# Stepwise edits to a minibinder against a DUF306 domain-containing protein

The target is a DUF306 domain-containing protein from Sphingomonadales.

Target sequence: MAPSLTACVAQTAPPHALEGSQWSFTGIDGQAPVDPTRARLSFEGDMLSANVGCNSLSGPWRIEKTRLIAGPLIQTRMFCEGQLGEQEQATSALLVAAPEIEIEGSTLTLKSRGHSASLTRTGGPTTHR

Starting binder sequence: GYHEYRIMFPPGPDGKEPPYDFDYYYNDDEDDDENFDKIYKKVPKKLRPILKKHMKKLKKLLKKLQ

Structure prediction before any mutation:
Amino acid sequence: MAPSLTACVAQTAPPHALEGSQWSFTGIDGQAPVDPTRARLSFEGDMLSANVGCNSLSGPWRIEKTRLIAGPLIQTRMFCEGQLGEQEQATSALLVAAPEIEIEGSTLTLKSRGHSASLTRTGGPTTHR
Amino acid sequence: GYHEYRIMFPPGPDGKEPPYDFDYYYNDDEDDDENFDKIYKKVPKKLRPILKKHMKKLKKLLKKLQ
Repeated sequence: MAPSLTACVAQTAPPHALEGSQWSFTGIDGQAPVDPTRARLSFEGDMLSANVGCNSLSGPWRIEKTRLIAGPLIQTRMFCEGQLGEQEQATSALLVAAPEIEIEGSTLTLKSRGHSASLTRTGGPTTHR
Repeated sequence: GYHEYRIMFPPGPDGKEPPYDFDYYYNDDEDDDENFDKIYKKVPKKLRPILKKHMKKLKKLLKKLQ
């Protein structure tokens, strides 16, 4: 009933390091986001939210080993032209494809067979736990 | 009124099927259960357990997006 038990319990099914985190995209398929100030991904509770400058994408998430399992994801349907639309499609395809996760310091990398993204932490867990 | 959403699912359990997605026109004249039932019926039977598992959260999300 020691603090070590709490640490062990927290790690038996821990919220991943992504729990409560906020990130900005720095790369989508190797290219800078069209709108870097709006290109964001966040994890709150068991829901993720993403927007790369056009439509919002949201849905449940969980971790299996080193992969992010996201979905069903619901996305709004504004018309998005050009590279913005391409990046949105790449991001949604990436997220729903159970991408591999790598976190090193403030950097998050997501990789699937056909897509990749790099992100930088912009917000940590709230102190209001 | 009607609101258009894209709904996206990960690949099937065997990993060989591509992700499934479709557009759904959410009808404000129907309640959330009616809209969700229509979404449920459009989803391939293989993927319905995933939808059912998250049903309450997805209903809240759809309501919020209105």

All structures and outcomes described here are computational predictions, and none has been checked by experiment.

## Step 1. Leu58→Met

Leu58→Met, in the binder's second helix, weakens predicted binding. Methionine lies against target Pro72 and Ile74 just as leucine does, while binder Met8 loses touch with target Leu57. The more flexible side chain may fit less snugly, but the contacts offer little explanation.

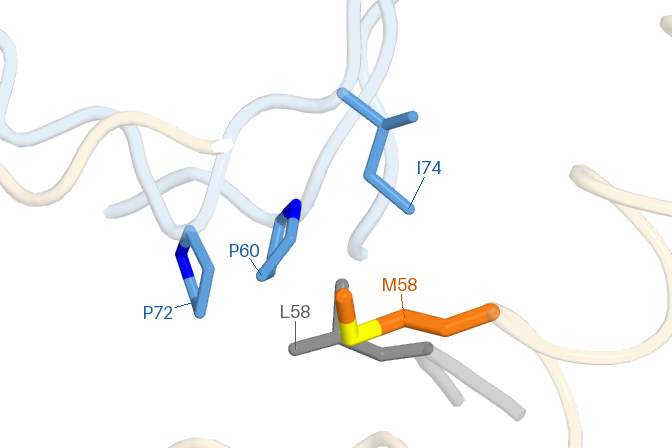
Leu58→Met beside target Pro60, Pro72 and Ile74, with the old side chain in gray, the new one in orange and target residues in blue. The close-ups each come from a single predicted structure, whose polar contacts are dashed; the text counts only contacts that most of the models share.

## Step 2. Tyr5→His, Met8→Ile and Leu62→Glu

With Tyr5→His and Met8→Ile in the binder's first strand, and Leu62→Glu in its second helix, the modelled interface deteriorates. His5 keeps the tyrosine's contacts with target Ile74 and Thr76. Ile8 retains the backbone hydrogen bond to target Leu73 and touches Gln75 and Val96, but gives up methionine's packing against Leu57, Leu73 and Ser92. Glu62 abandons target Ile74. Lost nonpolar packing is a plausible cause, though no single edit can be blamed.

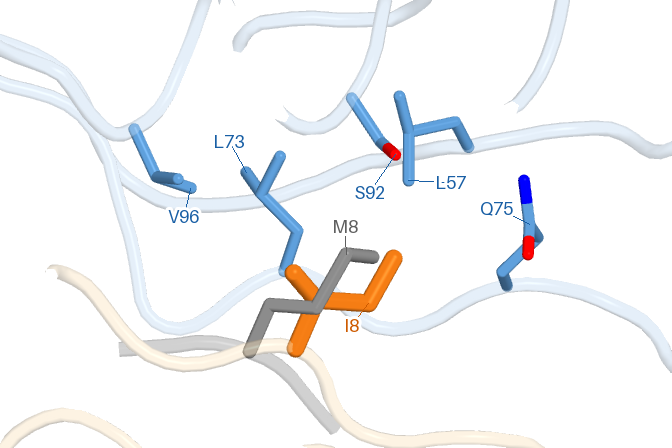
Met8→Ile with target Leu57, Leu73, Gln75, Ser92 and Val96.

## Step 3. Leu58→Glu

The calculation disfavors Leu58→Glu. Glutamate forms a hydrogen bond with target Ser58 and still touches Ile74, but it leaves Pro72, as do binder Ile50 and His54. The new bond probably cannot repay the cost of placing a charge against a nonpolar surface.

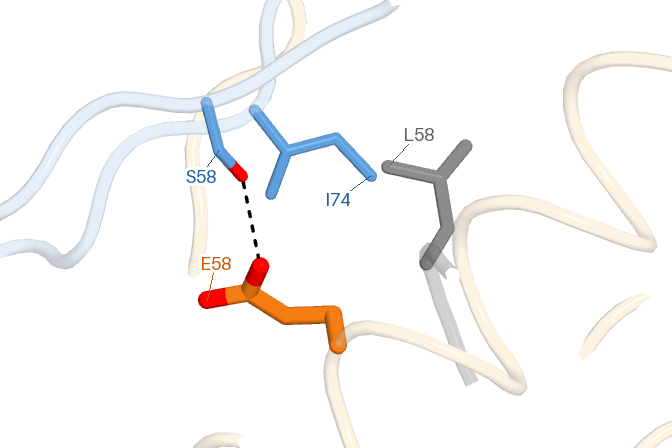
Leu58→Glu near target Ser58 and Ile74, with the old binder superimposed on the new pose.

## Step 4. Asn27→Asp

Asn27→Asp, in the binder's second strand, raises predicted affinity. Neither side chain makes a lasting contact with the target, so the interface does not explain the gain. The added negative charge might act indirectly, through the binder's own fold. Asp27 becomes part of the parent sequence, the best design so far and the basis for the next edits.

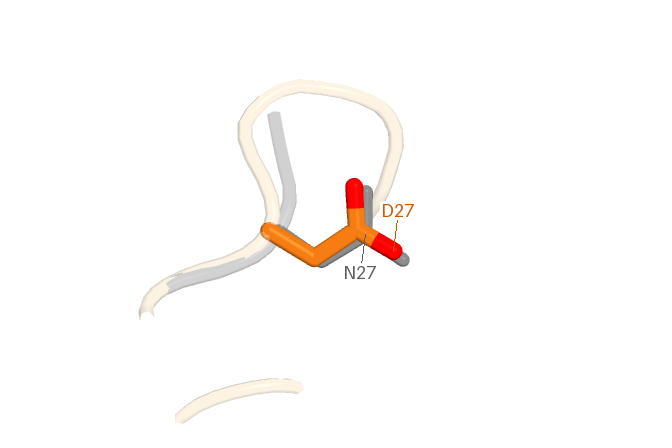
Asn27→Asp, with no target residue near enough to be drawn.

## Step 5. Tyr5→Val, Leu58→Val and Leu65→Glu

The combination of Tyr5→Val, Leu58→Val and Leu65→Glu ranks worse than the parent sequence. Both valines still touch target Ile74, but Val5 no longer reaches Thr76 and Val58 no longer reaches Pro72. Near the end of the binder's second helix, Glu65 loses leucine's contact with target Thr76. Other helix residues find new partners, but the smaller or charged replacements appear to cover this surface less well overall.

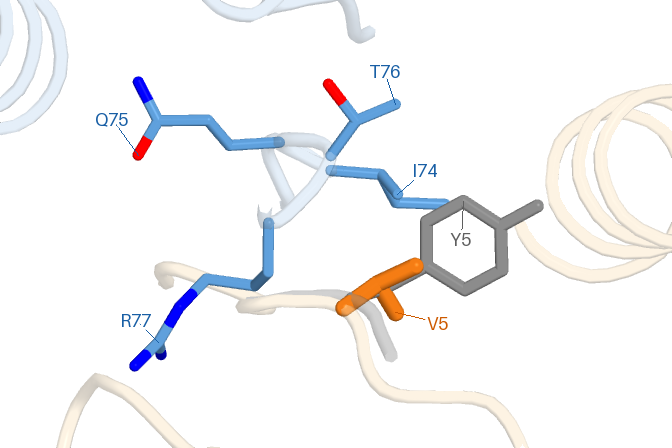
Tyr5→Val beside target Ile74, Gln75, Thr76 and Arg77.

## Step 6. His54→Tyr

Predicted binding is weaker with His54→Tyr in the binder's second helix. Both rings rest against target Pro60 and Pro72, a common arrangement for aromatic side chains and prolines. Elsewhere, binder Met8 loses target Leu57, and binder Lys53 moves away from the like-charged target Arg62. These mixed changes give no clear reason for the decline.

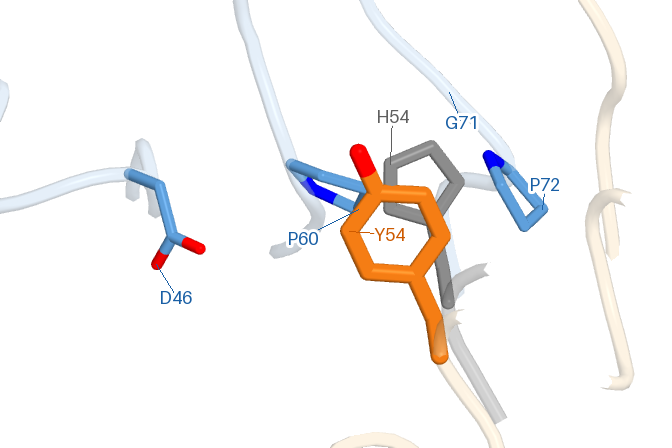
His54→Tyr with target Asp46, Pro60, Gly71 and Pro72.

## Step 7. Leu61→Asn

Predicted affinity falls with Leu61→Asn, further along the same helix. Leucine spans target Met47, Ser58 and Ile74. Asparagine keeps Met47 and forms a hydrogen bond with Ser58 but loses Ile74, which also slips away from binder Leu62. The polar bond seems a poor exchange for that hydrophobic packing.

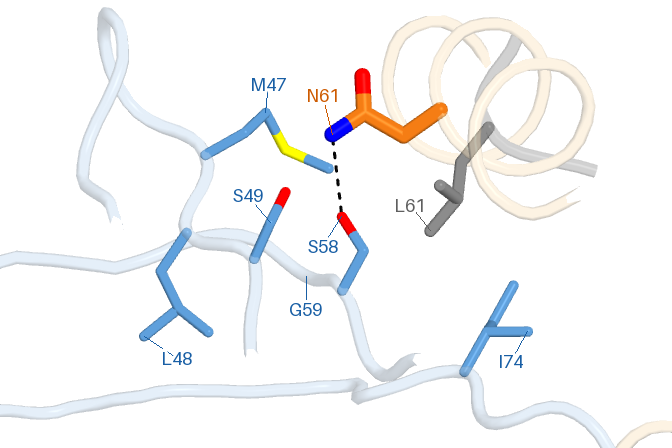
Leu61→Asn among target residues including Met47, Ser58 and Ile74.

## Step 8. Arg6→Tyr, Met8→Ile and Leu58→Gln

Together, Arg6→Tyr, Met8→Ile and Leu58→Gln rank far worse. The complex can no longer be modelled with confidence, so the new side chains cannot be assigned contacts. In the parent sequence, Arg6 and Met8 pair the binder's first strand with the target through backbone hydrogen bonds to Gln75 and Leu73, while Leu58 covers target Pro72 and Ile74. Disturbing strand and helix at once may remove too much support.

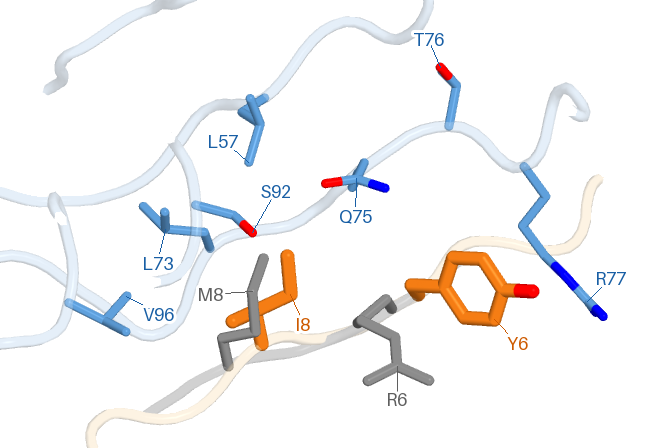
Met8→Ile and Arg6→Tyr with target residues including Leu57, Leu73, Gln75, Arg77 and Ser92.

## Step 9. Arg6→Lys, Met8→Lys and Asn35→Asp

The modelled interface deteriorates sharply under Arg6→Lys, Met8→Lys and Asn35→Asp. Lys6 reproduces arginine's contacts, including its closeness to the positively charged target Arg77, and position 35, in the binder's first helix, has no steady target partner before or after. Lys8 keeps its backbone bond to target Leu73 and touches Ser92, but sheds methionine's packing against Leu57, Leu73, Gln75 and Val96. A charge in this largely nonpolar site is the likeliest cause, although the edit is not tested alone.

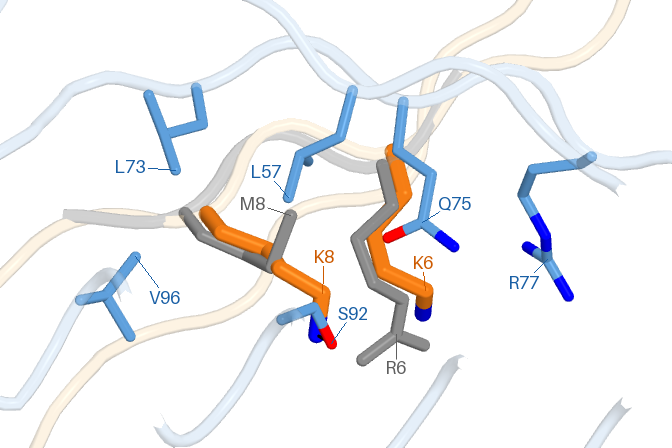
Met8→Lys and Arg6→Lys with target Leu57, Leu73, Gln75, Arg77, Ser92 and Val96.

## Step 10. Pro10→Leu

Pro10→Leu, in the loop after the binder's first strand, is disfavored by the calculation. Proline touches target Gly71 and Val96, whereas leucine keeps only Val96, and binder Met8 loses target Leu57. Proline's rigid ring may help hold the loop and the adjoining strand against the target.

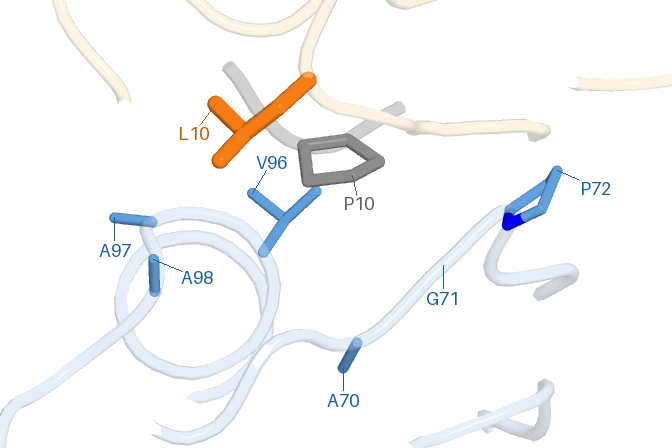
Pro10→Leu near target residues including Gly71, Pro72 and Val96.

## Step 11. Tyr5→Arg, Asp23→Phe and Leu58→Tyr

Tyr5→Arg, Asp23→Phe and Leu58→Tyr make predicted binding much weaker. Arg5 still lies against target Ile74 and Thr76. Tyr58 keeps leucine's partners, adds target Pro60 and forms a hydrogen bond with the Pro72 backbone, while binder His54 loses Pro72. On the binder's second strand, Phe23 touches target Arg77 but cannot replace aspartate's salt bridge to it. Losing that bridge while adding a positive charge nearby may outweigh the new contacts, though the edits cannot be separated.

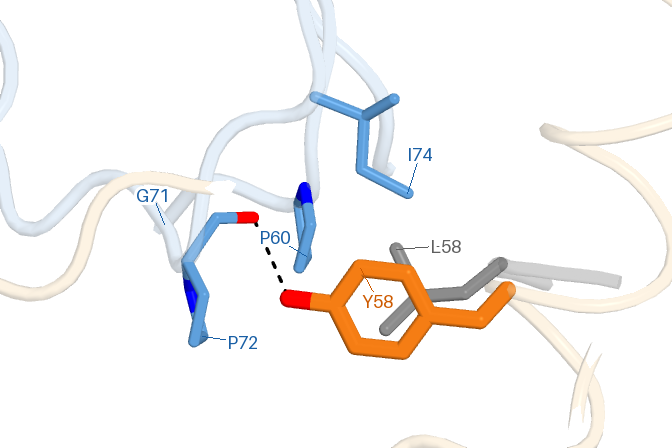
Leu58→Tyr with target Pro60, Gly71, Pro72 and Ile74.

## Step 12. Ile39→Leu, Val43→Ala and His54→Tyr

With Ile39→Leu, Val43→Ala and His54→Tyr, the modelled interface improves. Positions 39 and 43, in the binder's first helix and the following loop, have no lasting target contacts in either form. Tyr54 rests on target Pro60 and Pro72, as histidine does. Binder Ile7 gains target Ile74, and binder Leu51 gains target Pro72 as Leu58 loses it.

Since His54→Tyr alone ranks worse in step 6, the gain appears to depend on one or both accompanying edits, perhaps through a change in how the binder's helices settle. All three edits are carried forward.

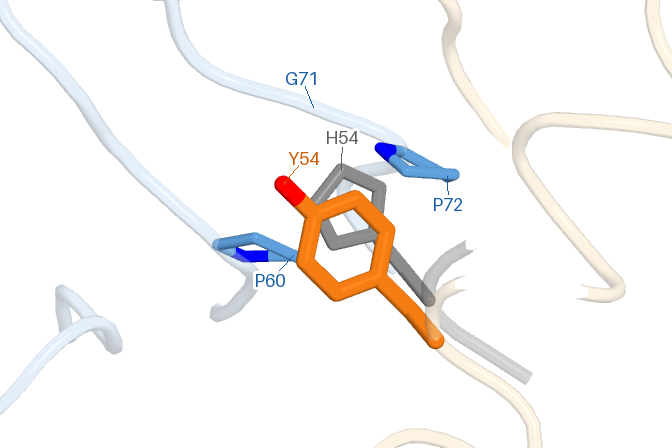
His54→Tyr beside target Pro60, Gly71 and Pro72.

## Step 13. Leu61→Tyr

Leu61→Tyr lowers predicted affinity. Tyrosine keeps target Ser58 and Ile74, and both touches target Leu57 and forms a hydrogen bond with its backbone. However, it loses target Met47, and binder Leu65 comes off Ile74. Like asparagine, it fails to span Met47 and Ile74, which may be what makes leucine suitable here.

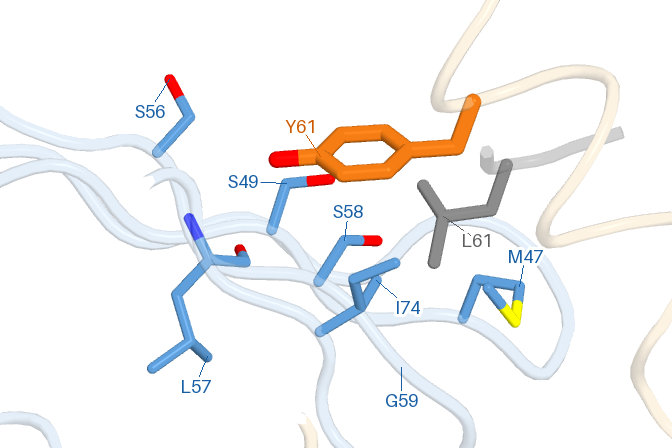
Leu61→Tyr among target residues including Met47, Leu57, Ser58 and Ile74.

## Step 14. Leu47→Tyr

Predicted binding is stronger with Leu47→Tyr, early in the binder's second helix. Neither residue touches the target consistently, so the contacts leave the result unexplained, and any benefit may arise within the binder. Tyr47 joins the parent sequence.

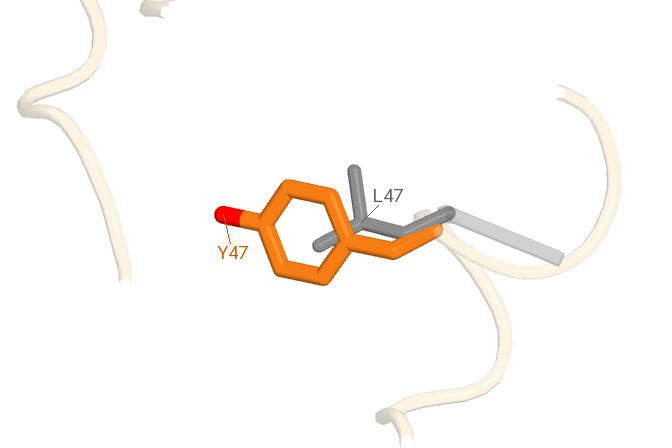
Leu47→Tyr, with no target residue within drawing range.

## Step 15. Leu61→Tyr

Applied to the updated parent sequence, Leu61→Tyr ranks worse. The tyrosine now forms hydrogen bonds with the backbone of target Ser56 and Ile74, and lies against Ser58 and Ile74. As in step 13, it gives up target Met47, and binder Leu65 loses Ile74. The same losses with different hydrogen bonds suggest that shape matters more here than polar bonding.

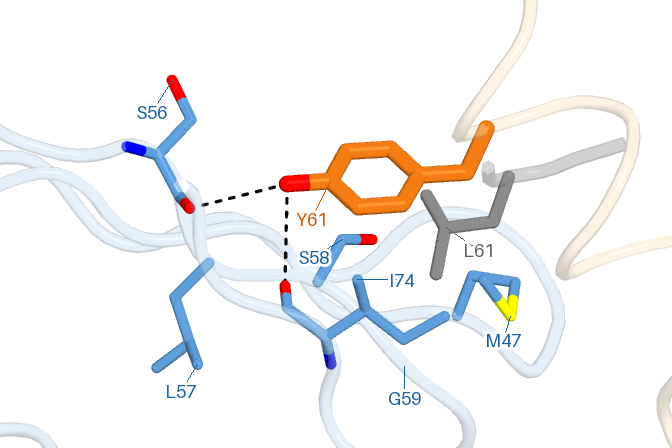
Leu61→Tyr with target residues including Met47, Ser56, Ser58 and Ile74.

## Step 16. Pro11→Trp, Ile50→Met and Leu62→Glu

The calculation disfavors the set Pro11→Trp, Ile50→Met and Leu62→Glu. In the binder's loop, Trp11 keeps proline's contact with target Ala97 and adds a backbone hydrogen bond to Val96. Met50 stays on target Pro72, but Glu62 only grazes Ile74. Binder Leu61 also loses target Ile74, Leu51 loses Pro72, and Glu4 loses its salt bridge to Arg77. Thinner hydrophobic cover and the missing bridge could both contribute, and no edit is isolated.

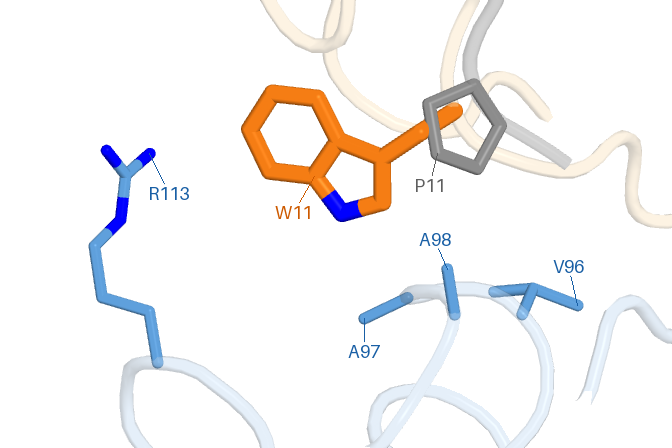
Pro11→Trp near target Val96, Ala97, Ala98 and Arg113.

## The final design and what the target favors

The best design overall comes from step 14 and carries Asn27→Asp, Ile39→Leu, Val43→Ala, Leu47→Tyr and His54→Tyr. It ranks far better than the start, and its interface is predicted with confidence.

Final binder sequence: GYHEYRIMFPPGPDGKEPPYDFDYYYDDDEDDDENFDKLYKKAPKKYRPILKKYMKKLKKLLKKLQ

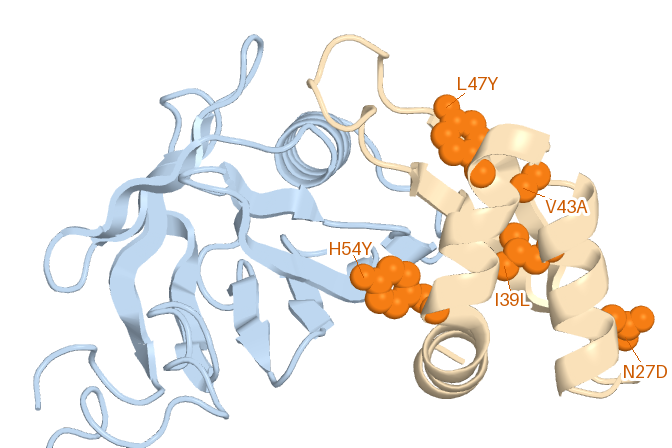
The whole final complex, with the target in pale blue, the binder in pale orange and side chains that differ from the start as orange spheres.

The predictions favor a binder strand whose positions 6 and 8 pair through the backbone with target Gln75 and Leu73. Position 8 appears to need a long, uncharged side chain such as methionine, reaching target Leu57, Leu73 and Ser92. Binder Tyr5 covers target Ile74 and Thr76, Pro10 fits beside Ala70 and Gly71, and the acidic Glu4 and Asp23 form salt bridges with Arg77.

Along the binder's second helix, the predictions favor nonpolar cover. Ile50, Leu51 and a ring at position 54 meet target Pro72, while leucines at 58, 61, 62 and 65 gather around target Ile74. Leu61 also reaches target Met47, and binder Lys57 pairs with target Asp46.

The changes to avoid, by these calculations, are charges in the nonpolar patches, replacements of binder Leu58 or Leu61, and hydrogen bonds gained at the expense of packing. Of the retained edits, only Tyr54 steadily touches the target, so the predictions favor preserving this contact surface while varying the binder positions that lie away from it.